How does a small helical protein grip a site made largely of loops, where oily side chains lie among charges and backbone groups that need hydrogen-bond partners? That is the problem posed by this target, an acyl-CoA thioester hydrolase from Treponema. Every structure and binding outcome described here is a computational prediction, and none has been measured.

Target sequence: MKKTEKQIEEEVVFNVEFYDVDSMKIVYHGKYVKYMEKARCALLNKIGYTYLDMDETGYSFPVVDIKLKYVRSLRFGDRARVKAILLEYENCLKIKYEIYNDKTGELTTRCESTQMVVEVATGETKFVCPDVFIERVRKLL

Starting minibinder, 67 residues: MNYENVYRQGREHLRKKGRRVKKGKFREFLREFLRFEVERYGVELSEEEFDRLFERIFEDLWDEFER

The predicted pose of the binder on its target:
Amino acid sequence: MKKTEKQIEEEVVFNVEFYDVDSMKIVYHGKYVKYMEKARCALLNKIGYTYLDMDETGYSFPVVDIKLKYVRSLRFGDRARVKAILLEYENCLKIKYEIYNDKTGELTTRCESTQMVVEVATGETKFVCPDVFIERVRKLL
Amino acid sequence: MNYENVYRQGREHLRKKGRRVKKGKFREFLREFLRFEVERYGVELSEEEFDRLFERIFEDLWDEFER
Repeated sequence: MKKTEKQIEEEVVFNVEFYDVDSMKIVYHGKYVKYMEKARCALLNKIGYTYLDMDETGYSFPVVDIKLKYVRSLRFGDRARVKAILLEYENCLKIKYEIYNDKTGELTTRCESTQMVVEVATGETKFVCPDVFIERVRKLL
Repeated sequence: MNYENVYRQGREHLRKKGRRVKKGKFREFLREFLRFEVERYGVELSEEEFDRLFERIFEDLWDEFER
């Protein structure tokens, strides 16, 4: 008998802005990191442990690794749909992203980010994510 | 680098989780934590050197925990 397992994810949709693109009206490749951030914030909001909560509980979650694979371009006038999918939450925060052109349905970019946890008062890296974060994730599973 | 933070936090995690801890999961967490610490402090290790360091720390912590 196969087990059904929930996946925690969230999406954001927004227009490609004029200031996102180069002279060829193509989104600058570095801007995709900001697109990832938008979706990550939405995912964290769904979990109920936002960057404000991190600050209030005395932790920072620095990004330590980002991977991007560009498949197709986004252009000025396109609408981006960015899905953030939670991959790991106990040891570190690991998120996979899928970025679509919302008008065509085509995948444009695959991304992944990894964040470790640092206790602000001590500057020490923490072995696991804060208990409150883990508990809130588990409530959605 | 003396790795005291790695030992201290690994030990604390094991004591906090107690019998609920899974050896394979603890091993995975410790490896990721150590890699981040080594990179954060700019310590240059070959993969072989890193593996030897990791195995030593893991065995120290797990053997202590099992006693």

Each candidate edits the running best, which is replaced only when outperformed.

## Candidate 1

What follows from Q to Y at position 9, in the binder's first helix?

Result: It underperforms the starting design in silico. Q9 hydrogen-bonds to the backbone of the target's T125 and F127, whereas with tyrosine the binder cannot be placed reliably. A bulky ring probably cannot reproduce the amide's pairing with that backbone.

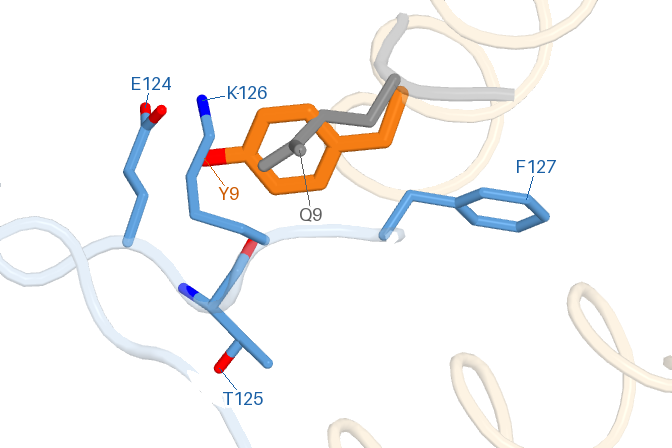
Q to Y at position 9, overlaid on the earlier pose, with the old side chain gray, the new one orange and target residues E124 to F127 blue. These views use one predicted model apiece and draw its polar contacts as dashes; the text goes by what most predictions agree on, which may be fewer bonds.

## Candidate 2

How much difference does G to A at position 10, in the same helix, make?

Result: This candidate far outperforms the start in silico and becomes the running best. Glycine has no lasting contact, while alanine rests against the target's F127. Elsewhere, binder H13 reaches target V128, and binder K17 and K25 form salt bridges with target E90 and E88, respectively. The methyl group plausibly both fills a gap and steadies the helix.

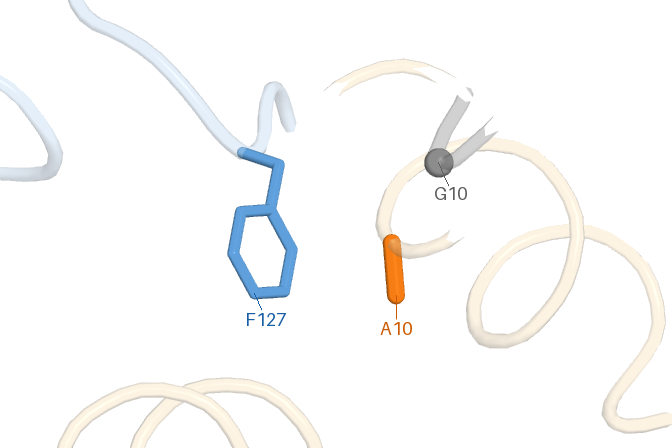
G to A at position 10, beside target F127.

## Candidate 3

What about editing both helices, with N to R at position 5, A to T at position 10, H to F at position 13 and F to R at position 29?

Result: In silico, it roughly matches the running best and is not kept. Binder R5 and T10 retain their predecessors' partners, and F13 adds target N91. Binder R29 trades target C92 and M116 for a salt bridge with E88, but lies near the target's positive K94. Gains and losses may cancel.

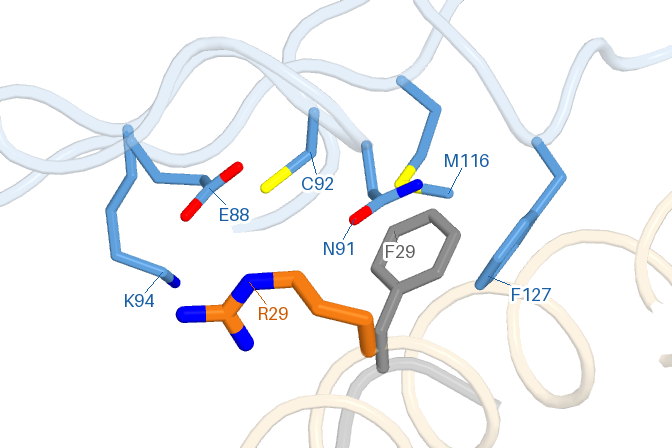
F to R at position 29, among target E88, C92, K94 and M116.

## Candidate 4

How does H to Y at position 13, in the first helix, fare?

Result: The edit underperforms in silico. Tyrosine touches the target's F127 and V128 just as histidine does, and binder Q9 regains backbone hydrogen bonds absent from the running best. However, binder A10 loses target F127, and binder F29 loses target C92 and M116. The larger ring may shift the surrounding packing.

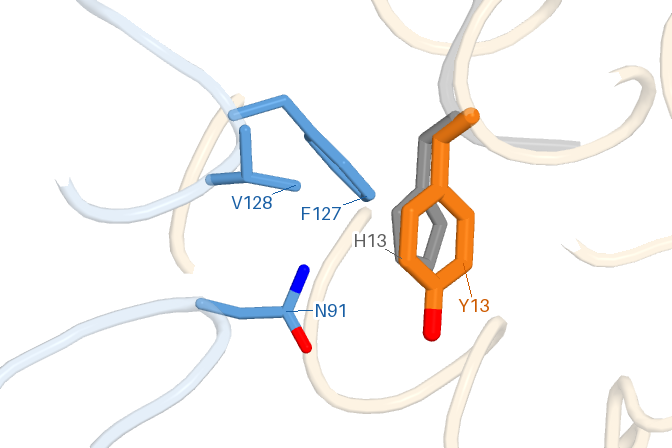
H to Y at position 13, with target N91, F127 and V128.

## Candidate 5

Suppose the second helix takes K to R at position 25, F to R at position 26, L to Y at position 30 and E to Y at position 32?

Result: The set underperforms by a wide margin in silico. In the running best, F26 and L30 lie against target F127, K25 pairs with target E88 and E90, and E32 pairs with target K94. The variant finds no dependable placement. Disturbed nonpolar packing is a plausible cause, though no single edit can be blamed.

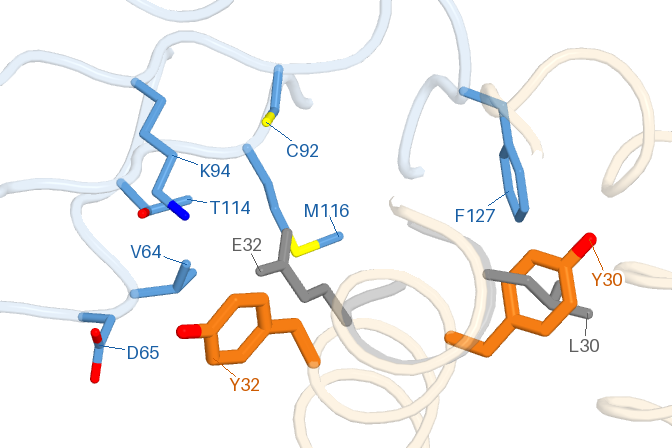
E to Y at position 32 and L to Y at position 30, near target K94, M116 and F127.

## Candidate 6

What does H to I at position 13 do?

Result: It underperforms heavily in silico. Histidine covers the target's F127 and V128, but with isoleucine the arrangement of the complex becomes uncertain. A flat ring may fit this surface better than a branched chain.

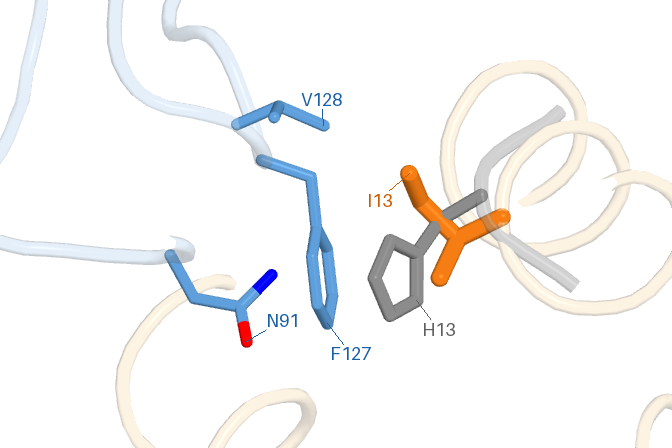
H to I at position 13, with target N91, F127 and V128.

## Candidate 7

What happens when an amide is shortened, with Q to N at position 9?

Result: Asparagine underperforms in silico. In the running best, Q9 hydrogen-bonds to the target's E124 and touches its K126 and F127. N9 gains a backbone bond to target T125 but loses K126. Reach may matter, although the contacts do not clearly explain the result.

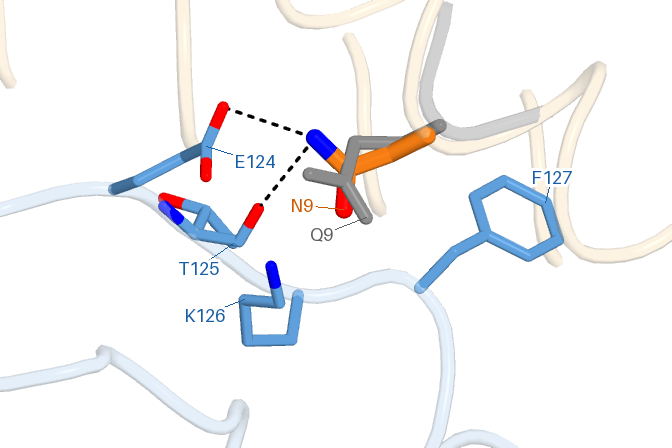
Q to N at position 9, alongside target E124 to F127.

## Candidate 8

And N to S at position 5, early in the first helix?

Result: Serine outperforms in silico and joins A10 in the running best. Where asparagine merely touches the target's E124, the serine hydroxyl forms a hydrogen bond. Binder Q9 also recovers its bonds to the backbone of target T125 and F127, suggesting that the smaller residue lets the helix settle against this loop.

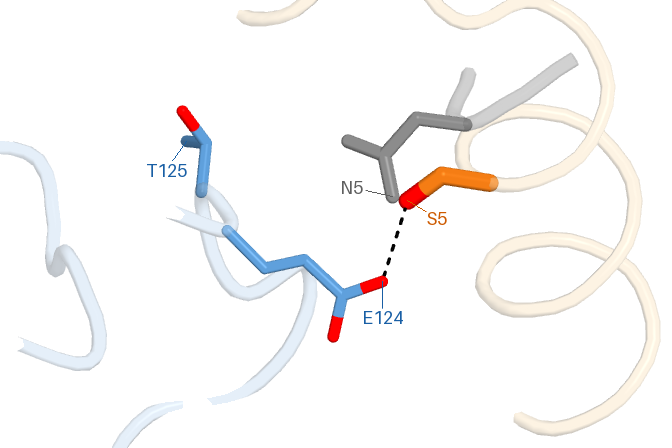
N to S at position 5, with target E124 and T125.

## Candidate 9

What comes of a charge reversal in a binder loop, E to K at position 44?

Result: Performance in silico is essentially unchanged, so E44 stays. Neither side chain keeps contact with the target, which probably explains the indifference.

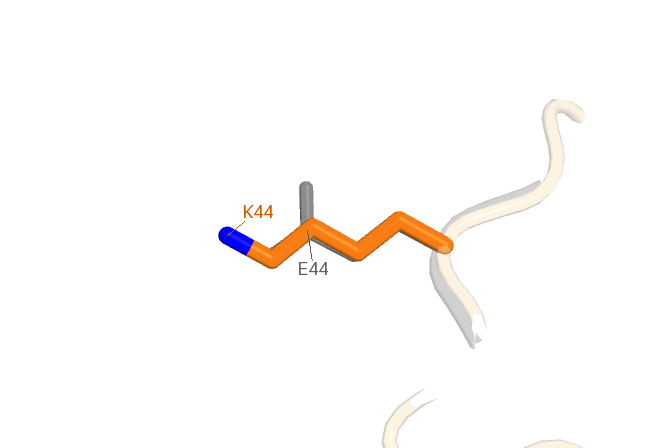
E to K at position 44, with no target residue near enough to draw.

## Candidate 10

How about Y to H at position 41, in the second helix?

Result: The candidate is about level in silico, and Y41 stays. Neither ring engages the target steadily, so there appears to be little at stake.

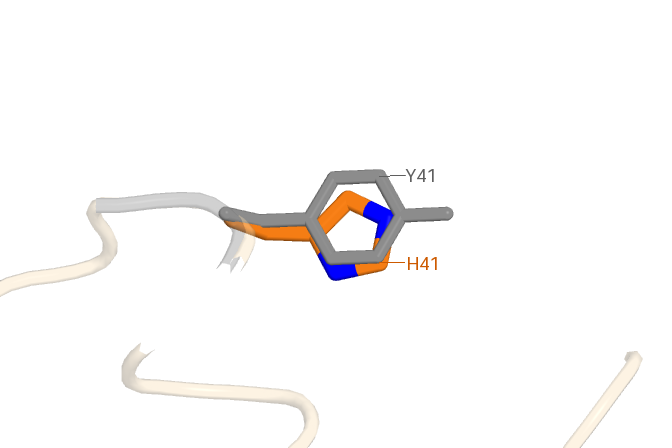
Y to H at position 41, with no target residue within drawing range.

## Candidate 11

What is the effect of a nonpolar replacement, Q to L at position 9?

Result: In silico, leucine underperforms severely. It touches the target's E124 but loses F127 and the backbone hydrogen bonds, which a hydrocarbon side chain cannot make. Binder S5 also loses its bond to target E124, so these polar contacts seem to support each other.

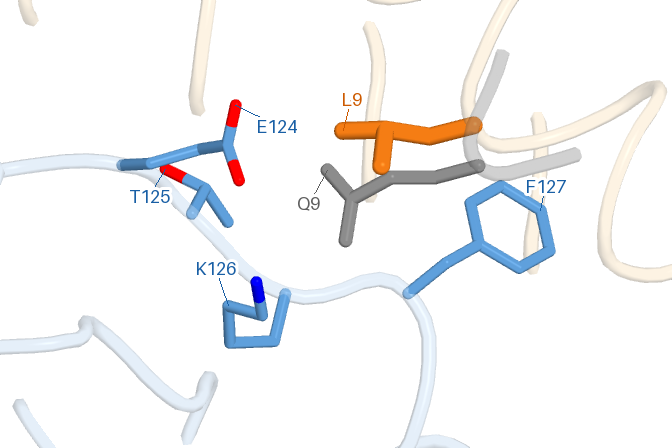
Q to L at position 9, beside target E124 to F127.

## Candidate 12

What if Q to M at position 9 accompanies K to R at position 25, L to F at position 30 and E to G at position 32?

Result: The combination greatly underperforms in silico. Binder R25 and F30 keep the old partners, but M9 gives up the backbone hydrogen bonds and G32 loses the salt bridge to target K94. Binder S5 and R8 also lose their bonds to target E124. Removing the amide is one suspect, and placing flexible glycine in a helix is another.

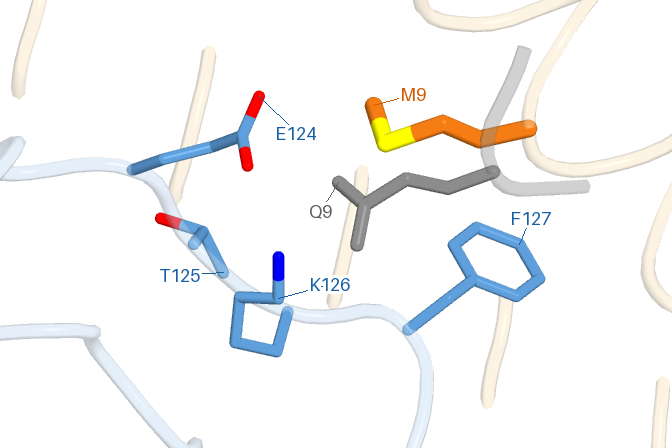
Q to M at position 9, with target E124 to F127.

## Candidate 13

What does an added hydroxyl do in the second helix, with F to Y at position 29?

Result: Tyrosine underperforms sharply in silico. Phenylalanine nestles among the target's N91, C92, M116 and F127, while tyrosine loses C92 and M116. These sulfur-containing side chains probably offer a hydroxyl little compensation for leaving water.

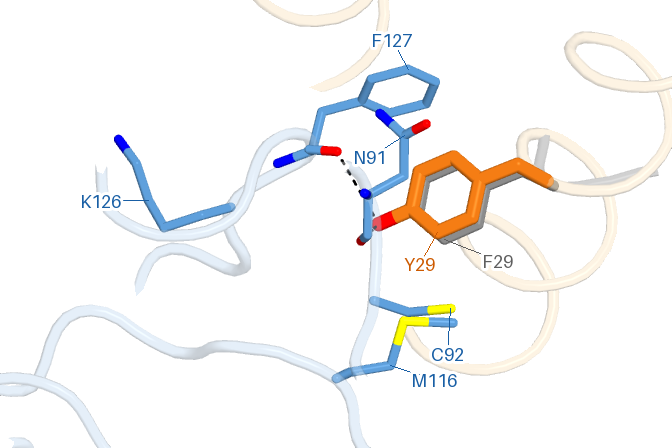
F to Y at position 29, among target N91, C92, M116 and F127.

## Candidate 14

Further along that helix, how does F to L at position 36 compare?

Result: It underperforms in silico. Phenylalanine spans the target's V64, M116, V118 and T125, whereas leucine reaches only V64 and M116. Although also nonpolar, it seems too small to cover the patch.

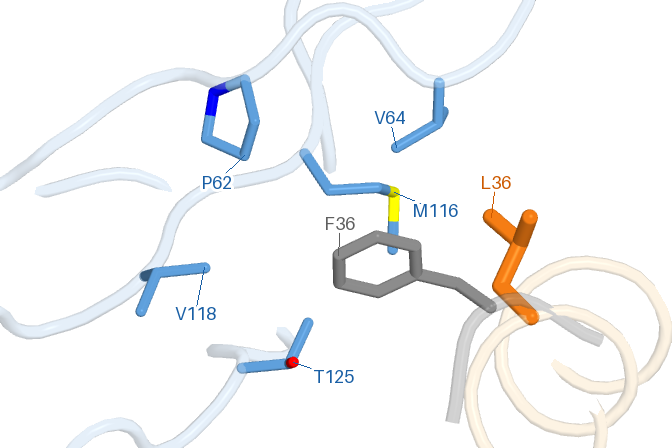
F to L at position 36, with target V64, M116, V118 and T125.

## Candidate 15

Where do Q to D at position 9, A to Q at position 10, F to L at position 26 and F to W at position 29 lead?

Result: Together they underperform by a large margin in silico. All the replaced residues touch the target's F127, and the variant yields no trustworthy arrangement. Reshaping the cradle around that ring probably spoils the fit, but the edits' effects cannot be separated.

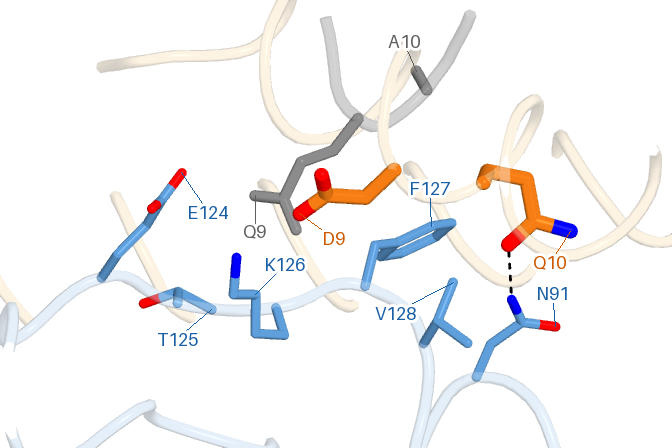
Q to D at position 9 and A to Q at position 10, near target N91 and E124 to V128.

## Candidate 16

What emerges from E to D at position 4, H to Y at position 13, E to L at position 32 and R to K at position 40?

Result: This set outperforms in silico, and all four edits are carried forward. Binder Y13 adds target N91, and L32 exchanges a salt bridge with target K94 for nonpolar contact with target M116. Binder K40 keeps the hydrogen bonds to target G123 and T125 but loses V118, while position 4 remains unengaged. Binder F33 and F36 gain target M116 and P62, respectively. Broader packing may explain the gain, but no edit earns sole credit. Since Y13 alone underperforms in candidate 4, its effect may depend on its neighbors.

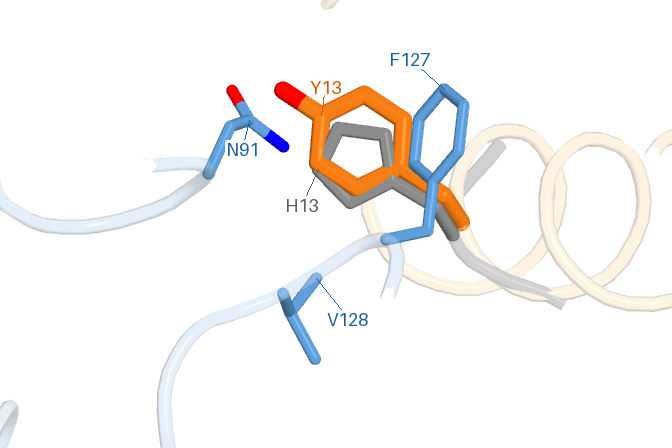
H to Y at position 13, beside target N91, F127 and V128.

## Candidate 17

In this setting, what does Q to F at position 9 bring?

Result: Phenylalanine underperforms in silico, so Q9 remains. The ring touches the target's E124 and F127 but cannot hydrogen-bond to the backbone. Binder S5 and R8 lose their bonds to target E124 as well, and packing apparently does not compensate.

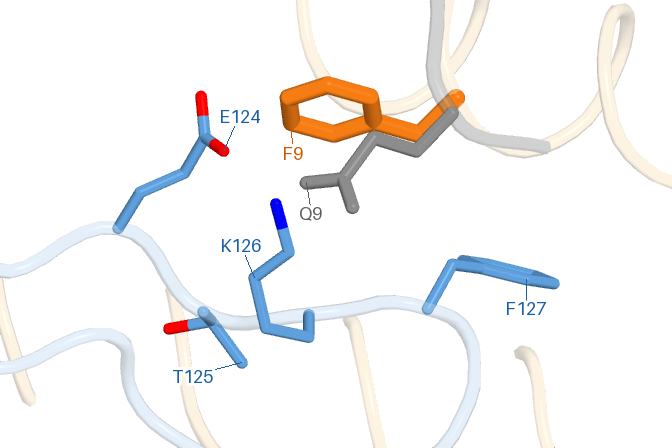
Q to F at position 9, alongside target E124 to F127.

## What does this target want?

The overall best is candidate 16, carrying D4, S5, A10, Y13, L32 and K40. It far outperforms the start in silico, with a confidently predicted interface.

Final sequence: MNYDSVYRQAREYLRKKGRRVKKGKFREFLRLFLRFEVEKYGVELSEEEFDRLFERIFEDLWDEFER

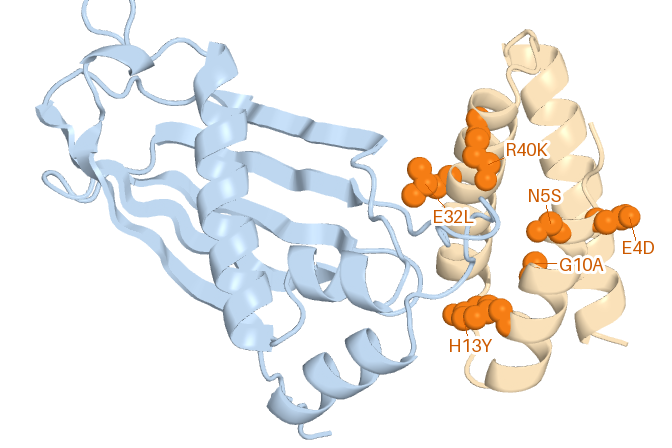
The final complex, with the target pale blue, the binder pale orange and side chains that differ from the start as orange spheres.

The predictions favor a largely nonpolar cradle around the target's F127, built from the binder's small A10, a ring at position 13, and F26, F29, L30 and F33. Beside it, binder L32 and F36 extend the cover over target M116 and its surroundings.

Along the target's loop from G123 to F127, they favor polar partners: binder S5 and R8 for target E124, binder E37 and K40 for target T125, and glutamine at position 9 for the backbone. Shorter, aliphatic and aromatic replacements for that glutamine all fare worse.

The predictions also argue against isoleucine at binder position 13, a hydroxyl on the ring at 29, and shrinking 36 to leucine. The edits tried at positions 41 and 44, away from the interface, make little computed difference.